# Fitting a three-helix binder to FlgN, one step at a time

Target, the flagellar protein FlgN: MTLPAAKEDAGRLSKLLAVELESARTLLHILEQEHQALVNGESEEISAISEQKQTHIKSFGEQLLLRDRFLTGHQLPTGSAGTDLFVEQVPADSELALRWRQMQELAVRLNDCNEINGGIVALAQRHVRQALNILTCHTEQNSTYGPAGQQMGRSPQSLAKA
Starting binder: MNKFLELLVEILARFPEVEPSHEEIEEIERELEKAAEERPSDVDDEEYEELKKIYKKVLDVLAYMKTKVNFKELNKMLKLFLR

Backbone model:
Amino acid sequence: MTLPAAKEDAGRLSKLLAVELESARTLLHILEQEHQALVNGESEEISAISEQKQTHIKSFGEQLLLRDRFLTGHQLPTGSAGTDLFVEQVPADSELALRWRQMQELAVRLNDCNEINGGIVALAQRHVRQALNILTCHTEQNSTYGPAGQQMGRSPQSLAKA
Amino acid sequence: MNKFLELLVEILARFPEVEPSHEEIEEIERELEKAAEERPSDVDDEEYEELKKIYKKVLDVLAYMKTKVNFKELNKMLKLFLR
């Protein structure tokens, strides 16, 4: 049960972070494309970029789990807390420390872009609910015609026959 | 087609209460595309044009649902692994 960063272990974590950085940069690009698709409001663009985003979220998540396994194997906490503890044991100008700082900076950018895009989607939710209300109302009106239809189409006992 | 539209409206009306997975949304999307390829035999031209407009609105809703699912997944990942 020792946590000192051996040269070989620091190198392994640095290689994991290099792959994470590449994946995070790709995901950031996808978020920028998503932002444009949401601003344009074109559902085909939004759907296409959403599929790309979902694929990369899975890939990025799988890569992050590899880092958590490394940390657990060194009896460290998972996530950023365990990574901070490991990196504290290496020089601040080391490759590992530099890559961890870069990853933390990208995480802030990813969070900010994701929050902006989420806000655009939240504004669109009102539009979605209005469309659903119209569709639901259209279906009910098609089953009844005129004032005489109140007993035929809207009786609670007719609905209960199911 | 009327049964298809009724099922679709029921699924979409449950959107606030049920959060479908990305895979479930994609499957619904594929089923809708297949259904939209052929004109139903029991509708006239005006009804068919209205069905196409409804179909487009449904595609809009599905696109935003996928975006919302992805937003929640990424937010959870960032909280667990990077913050």

FlgN is a chaperone for flagellar proteins. Every structure here is a computed model, and every outcome is judged from the modelled interface, not from a measurement.

The binder lies against several target helices. Its third helix makes most of the contacts. Early in that helix, Ile54 meets the target's Leu135. Further along, Tyr64 meets Leu38, Ile46 and Ala124, while Lys66 forms a salt bridge with Glu51. Toward the end, Leu74 and Met77 sit among Leu27, Leu31, Ile57, Phe60 and Leu64. The target thus offers greasy patches beside a polar strip of Ser43, Ser47, Ser50 and Glu51. Each step below edits the template, meaning the best design so far.

## Step 1: phenylalanine 71 to threonine

What happens when a large aromatic on helix 3 becomes a small polar residue?

Result: the edit comes out ahead in the prediction and joins the template. Phe71 touches the target's Asn114, Glu115 and Gly118. Thr71 keeps only Asn114, along with the hydrogen bond from its own backbone to that residue. A likely reason is that a greasy ring gains little beside polar Asn114 and Glu115.

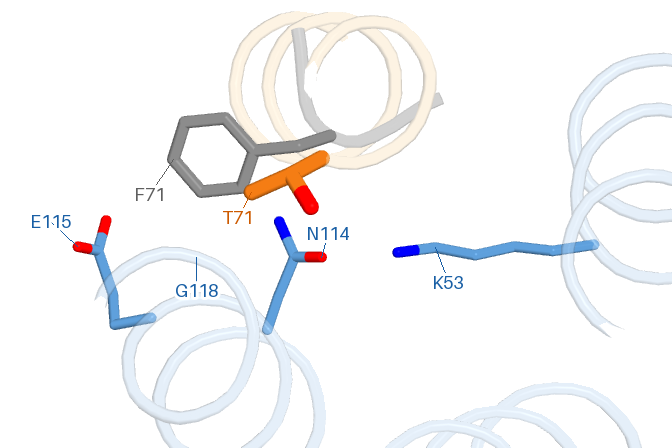
Close-up of phenylalanine 71 to threonine: old side chain gray, new one orange, and the target's Lys53, Asn114, Glu115 and Gly118 blue. Here and below, any dashes link polar atoms that lie close in one sampled model; the text follows the consensus of the predictions, so the two can differ.

## Step 2: proline 16 to glutamine, lysine 53 to alanine

How does the design respond to one edit on helix 1 and another on helix 3?

Result: the pair is predicted to bind better, and both edits are kept. Pro16 rests on the target's Arg129, whereas Gln16 rests on Leu132. Position 53 has no steady contact before or after. These small changes don't explain the gain, nor show which edit matters.

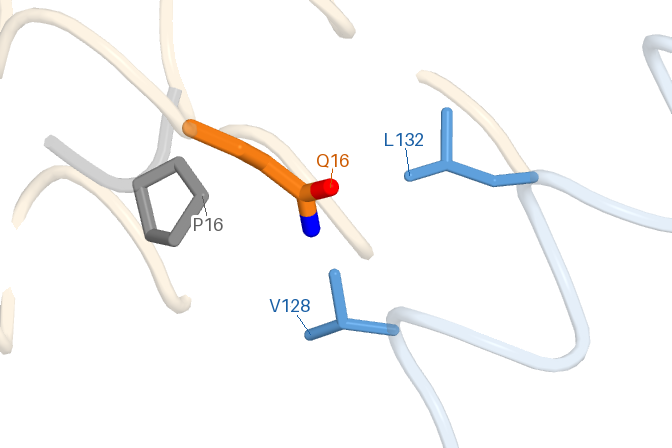
Close-up of proline 16 to glutamine, with the target's Val128 and Leu132.

## Step 3: leucine 5 to valine, leucine 12 to phenylalanine, asparagine 75 to threonine, leucine 82 to tryptophan

Can four edits, spread over helices 1 and 3, improve the fit?

Result: the prediction shows no clear change, so the template stays as it was. Trp82 gives up the target's Phe60 and Met103, keeps Ala107, and adds Gln104 and Val108. Thr75 gains a hydrogen bond to Asn114, and Phe12 stays on Leu132. The binder also shifts, and Thr67 loses its hydrogen bond to Ser50. Gains and losses may simply offset each other.

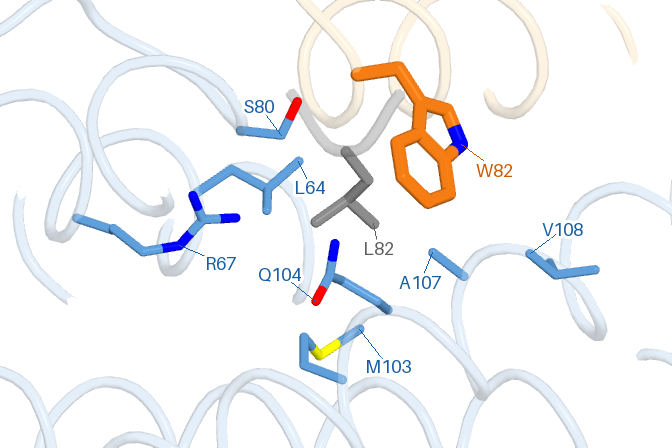
Close-up of leucine 82 to tryptophan, with the target's Leu64, Arg67, Ser80, Met103, Gln104, Ala107 and Val108.

## Step 4: phenylalanine 81 to aspartate

What does a negative charge do near the end of helix 3?

Result: the edit comes out level with the template, which is left unchanged. Phe81 lies against the target's Leu64, Leu65 and Asp68. Asp81 keeps Leu64, loses Leu65 and forms a salt bridge with Arg67, but it also sits near the like charge of Asp68. Attraction to the arginine probably balances that repulsion and the lost greasy contact.

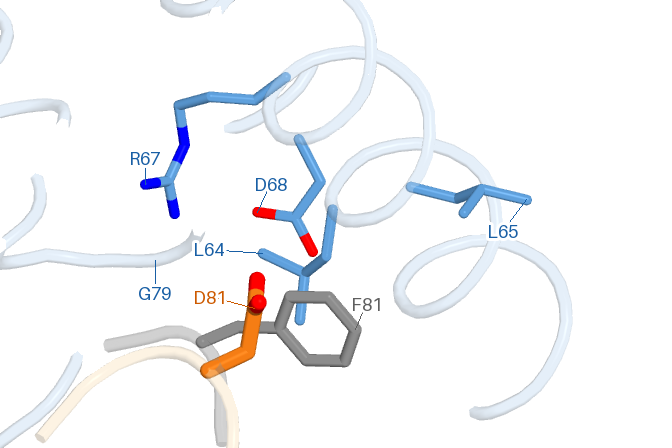
Close-up of phenylalanine 81 to aspartate, with the target's Leu64, Leu65, Arg67, Asp68 and Gly79.

## Step 5: phenylalanine 15 to leucine, glutamate 50 to leucine

Do two new leucines, on helices 1 and 3, suit this site?

Result: the predicted effect is positive, and both edits enter the template. Position 15 has no steady contact either way. Glu50 only grazes the target's His138, while Leu50 settles against Leu135, His138 and Thr139. Greasy contact with Leu135 may help, though the two edits are not tested apart.

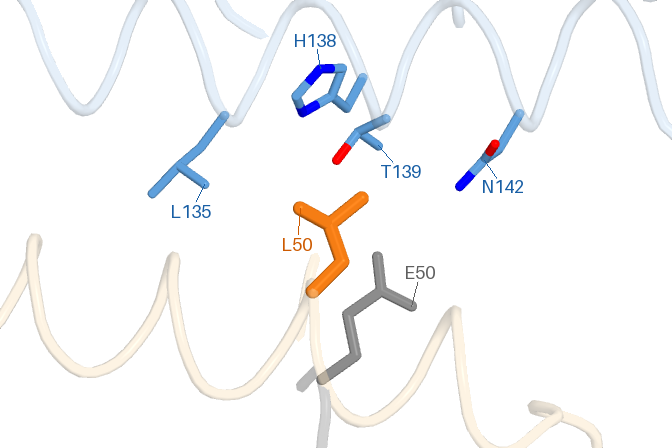
Close-up of glutamate 50 to leucine, with the target's Leu135, His138, Thr139 and Asn142.

## Step 6: lysine 57 to histidine, leucine 59 to alanine

What if two neighboring helix 3 side chains are both made smaller?

Result: the pair is predicted to bind worse, and the template is retained. Lys57 lies along the target's Leu132, but His57 has only slight contact with Val128 and Ala131. Position 59 grazes Ser43 in both versions. Leu50, though unedited, loses all its contacts with Leu135, His138 and Thr139. This lost greasy contact is a plausible reason.

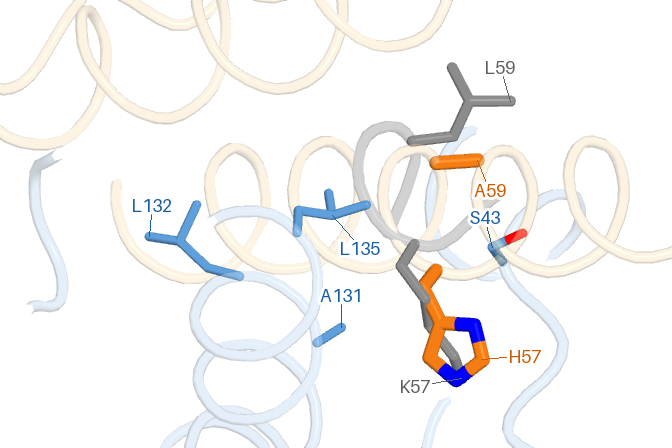
Close-up of lysine 57 to histidine and leucine 59 to alanine, with the target's Ser43, Ala131, Leu132 and Leu135.

## Step 7: leucine 12 to aspartate, alanine 63 to lysine

Can this interface take a new charge on helix 1 and another on helix 3?

Result: the design comes out behind in the prediction, so neither edit is kept. Asp12 still touches the target's Leu132. Lys63 stays beside Ser43 but loses Ile46. New hydrogen bonds from Thr71 to the target's Lys53 and from Asn75 to Asn114 don't make up for the change. Charges are probably poor partners for Leu132 and Ile46.

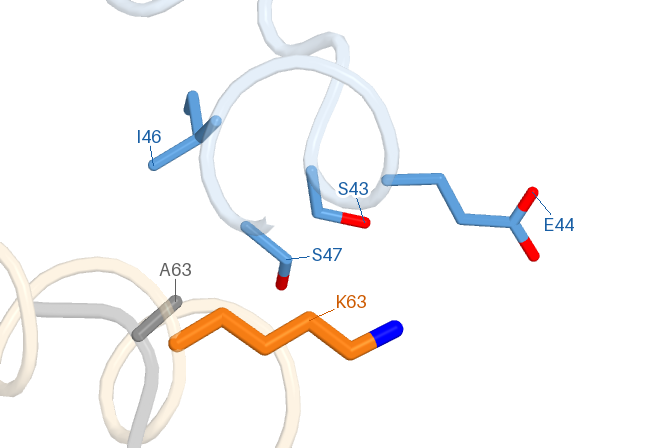
Close-up of alanine 63 to lysine, with the target's Ser43, Glu44, Ile46 and Ser47.

## Step 8: glutamate 29 to histidine, leucine 50 to threonine

How much depends on Glu29 and on the leucine now at position 50?

Result: there is no clear predicted change, and the template carries on without these edits. Glu29 loses its hydrogen bond to the target's Ser47 when it becomes histidine. Thr50 has only slight contact with Leu135 and Thr139, and none with His138. The contacts don't explain why these losses carry no visible penalty.

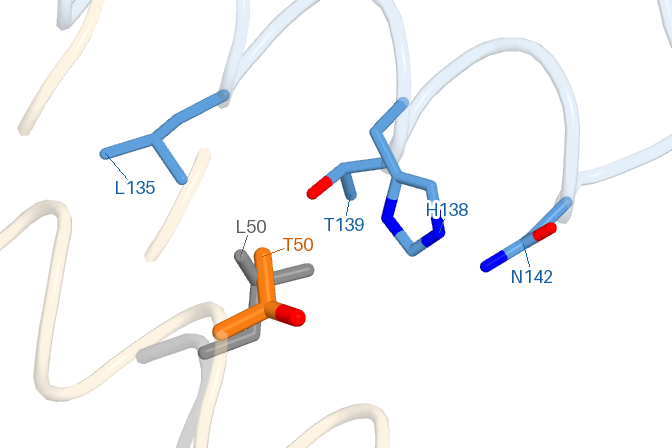
Close-up of leucine 50 to threonine, with the target's Leu135, His138, Thr139 and Asn142.

## Step 9: aspartate 60 to glutamine, lysine 68 to tyrosine, methionine 77 to tyrosine, leucine 78 to serine

What do four edits along helix 3 do together?

Result: the set is predicted to bind more weakly, and the template stands. Gln60 swaps a hydrogen bond to the target's Ser43 for one to the backbone of Gly41. Tyr68 makes only slight contact with Val121. Tyr77 keeps all of Met77's neighbors: Ile57, Phe60, Gly61 and Leu64. Ser78 bonds to Asn111 but leaves Leu110. Tyrosine's polar hydroxyl among greasy residues may count against position 77, but no single edit can be blamed.

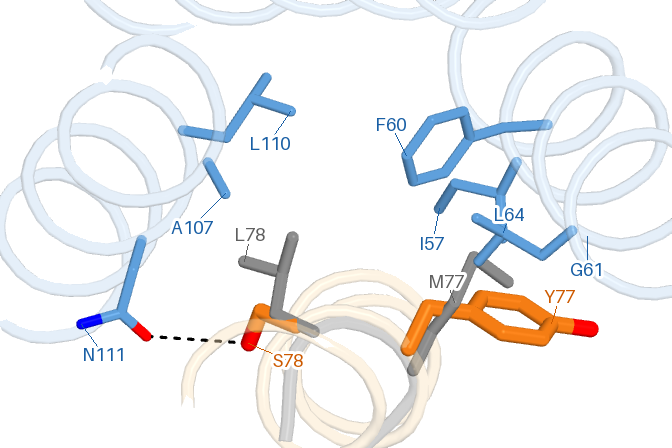
Close-up of methionine 77 to tyrosine and leucine 78 to serine, with the target's Ile57, Phe60, Gly61, Leu64, Ala107, Leu110 and Asn111.

## Step 10: methionine 1 to proline, glutamine 16 to asparagine, aspartate 60 to glutamate, leucine 78 to methionine

Do four fairly conservative edits add up to anything?

Result: the design holds level in the prediction, and the template does not change. Asn16 gains a hydrogen bond to the target's Arg129. Glu60 loses the one to Ser43 but keeps Val128. Met78 touches the same Leu110 and Asn111 as before, and position 1 touches nothing steadily. One polar contact gained and one lost may cancel out.

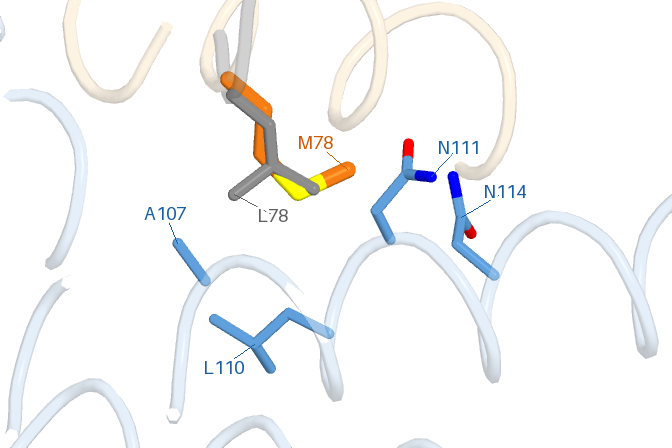
Close-up of leucine 78 to methionine, with the target's Ala107, Leu110, Asn111 and Asn114.

## Step 11: lysine 68 to tyrosine, leucine 74 to glycine

What if position 68 gains a ring while position 74 loses its side chain?

Result: the predicted effect is strongly negative, and the template is kept. Tyr68 does settle on the target's Val121 and Gln125. Leu74, however, sits among Leu27, Leu31, Ile57 and Asn114, and Gly74 only grazes the last two. The binder shifts as well, and Leu50 leaves Leu135 and His138. Glycine probably leaves the greasy residues without a partner.

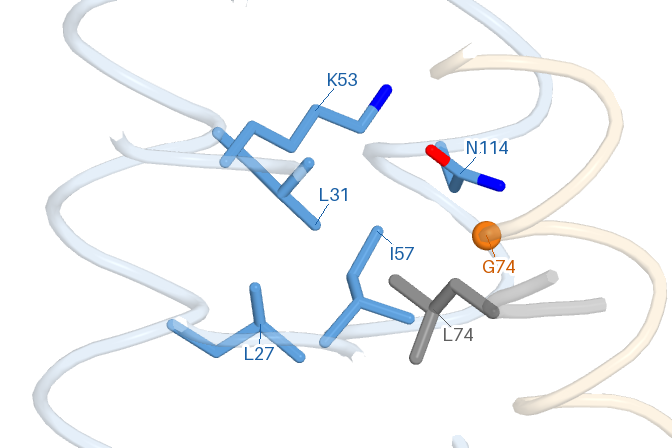
Close-up of leucine 74 to glycine, with the target's Leu27, Leu31, Lys53, Ile57 and Asn114.

## Step 12: tyrosine 64 to leucine, threonine 67 to serine, leucine 78 to histidine, arginine 83 to asparagine

Can three smaller side chains and one histidine serve the later part of the binder?

Result: the set is predicted to bind more tightly, and all four edits are carried forward. Leu64 keeps the target's Val121, Ala124 and Gln125 but loses Leu38, Ile46 and Val128. Ser67 leaves Glu34, stays on Val121 and hydrogen-bonds to Ser50. His78 keeps Asn111 without Leu110, and Asn83 gives up Arg83's hydrogen bonds to Ser80 and Asn111. The serine's new bond may help, but the contacts don't fully explain the gain.

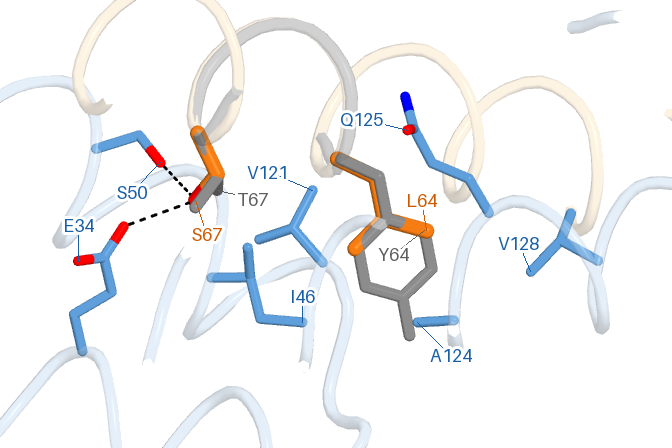
Close-up of tyrosine 64 to leucine and threonine 67 to serine, with the target's Glu34, Ile46, Ser50, Val121, Ala124, Gln125 and Val128.

## Step 13: leucine 5 to asparagine, glutamate 73 to isoleucine

What follows from making position 5 polar and position 73 greasy?

Result: this pair comes out behind in the prediction, leaving the template as it was. Leu5 rests on the target's Thr139, while Asn5 has no steady contact. Position 73 grazes Ile57 either way. Elsewhere, Leu12 moves from Leu132 to Ala162, and Ser67 loses its hydrogen bond to Ser50. The lost contacts are a plausible reason.

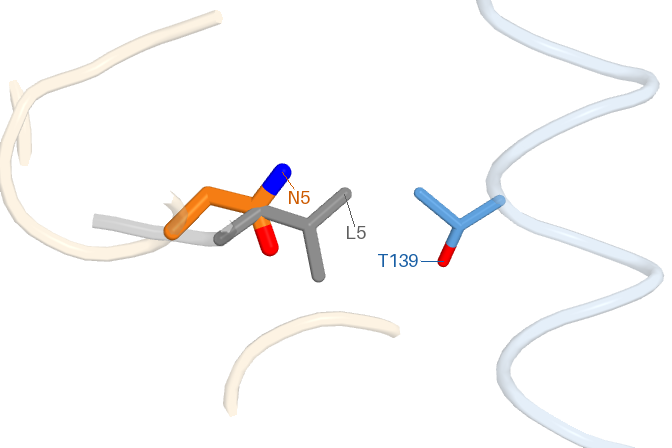
Close-up of leucine 5 to asparagine, with the target's Thr139.

## Step 14: leucine 12 to phenylalanine, isoleucine 54 to leucine

Does a larger side chain at 12, with a reshaped one at 54, improve the packing?

Result: the predicted effect is negative, and the template remains. Phe12 keeps the target's Leu132 and adds Arg129 and Asn133. Leu54 trades Leu135 for Leu132. The contacts grow at position 12, so they don't explain the weaker prediction.

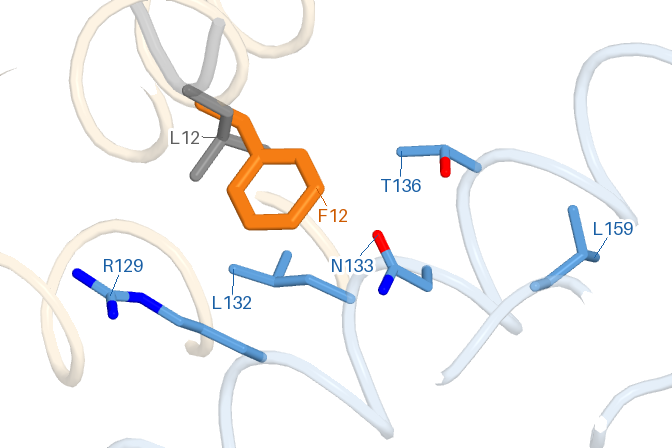
Close-up of leucine 12 to phenylalanine, with the target's Arg129, Leu132, Asn133, Thr136 and Leu159.

## Step 15: leucine 12 to tyrosine, leucine 15 to tryptophan, glutamine 16 to valine, leucine 64 to serine

What do two new rings on helix 1 do alongside a small polar residue at 64?

Result: the design is predicted to bind much worse, and none of the edits is kept. Tyr12 hydrogen-bonds to the backbone of the target's Gln125 and touches Val128, Arg129 and Leu132. Trp15 reaches Gln125. Ser64 keeps Val121 but loses Ala124 and Gln125. The binder shifts, and Ala53 leaves Leu135. Small, polar serine is probably a weak partner for this greasy patch, though the four edits are not separated.

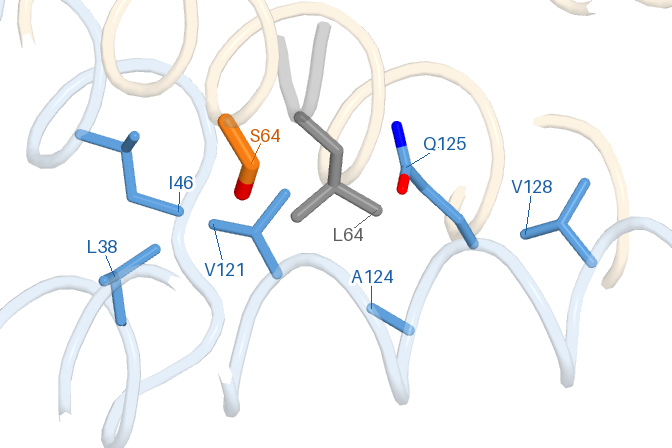
Close-up of leucine 64 to serine, with the target's Leu38, Ile46, Val121, Ala124, Gln125 and Val128.

## What this target wants from a binder

The template after step 12 is the overall best, and it is predicted to bind far more tightly than the start.

Final design: MNKFLELLVEILARLQEVEPSHEEIEEIERELEKAAEERPSDVDDEEYELLKAIYKKVLDVLALMKSKVNTKELNKMHKLFLN

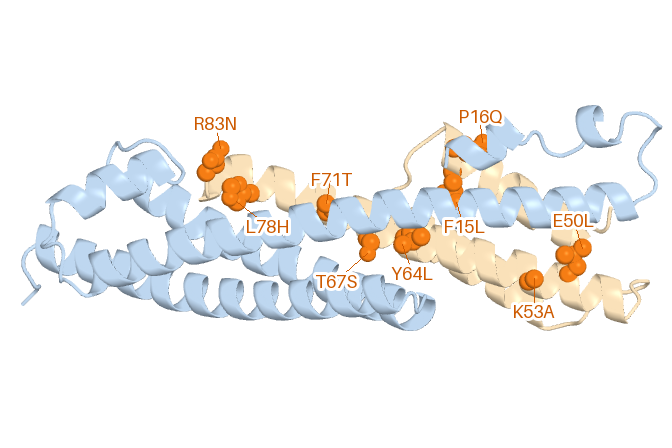
The whole final complex, target pale blue and binder pale orange, with the side chains that differ from the start as orange spheres.

The predictions favor a third helix that is greasy where the target is greasy. Leu74, beside the target's Leu27 and Leu31, is the clearest case, since the pair of edits that empties it fares very badly. Met77 suits Ile57, Phe60 and Leu64, and leucine at 64 suits Val121 and Ala124. Leucine at 50 appears in a gain, yet threonine there comes out level, so it looks helpful but not essential.

Along the polar strip, the modelled contacts call for side chains that can bond. Lys66 pairs with Glu51 and Ser47, Ser67 with Ser50, and Asp60 with Ser43, although glutamate at 60 does no visible harm in its set. At 71, tested alone, small threonine is preferred to phenylalanine. Position 81 accepts either phenylalanine or aspartate.

On helix 1, leucine at 5 and 12 remains the safest choice. No replacement tried at either position appears in a set that improves the prediction.

The things to avoid are glycine at 74 and, with less certainty because the edits came in groups, new charges at 12 and 63, serine at 64 and histidine at 57. More contact is not a reliable guide either: phenylalanine at 12 gains neighbors without any predicted benefit.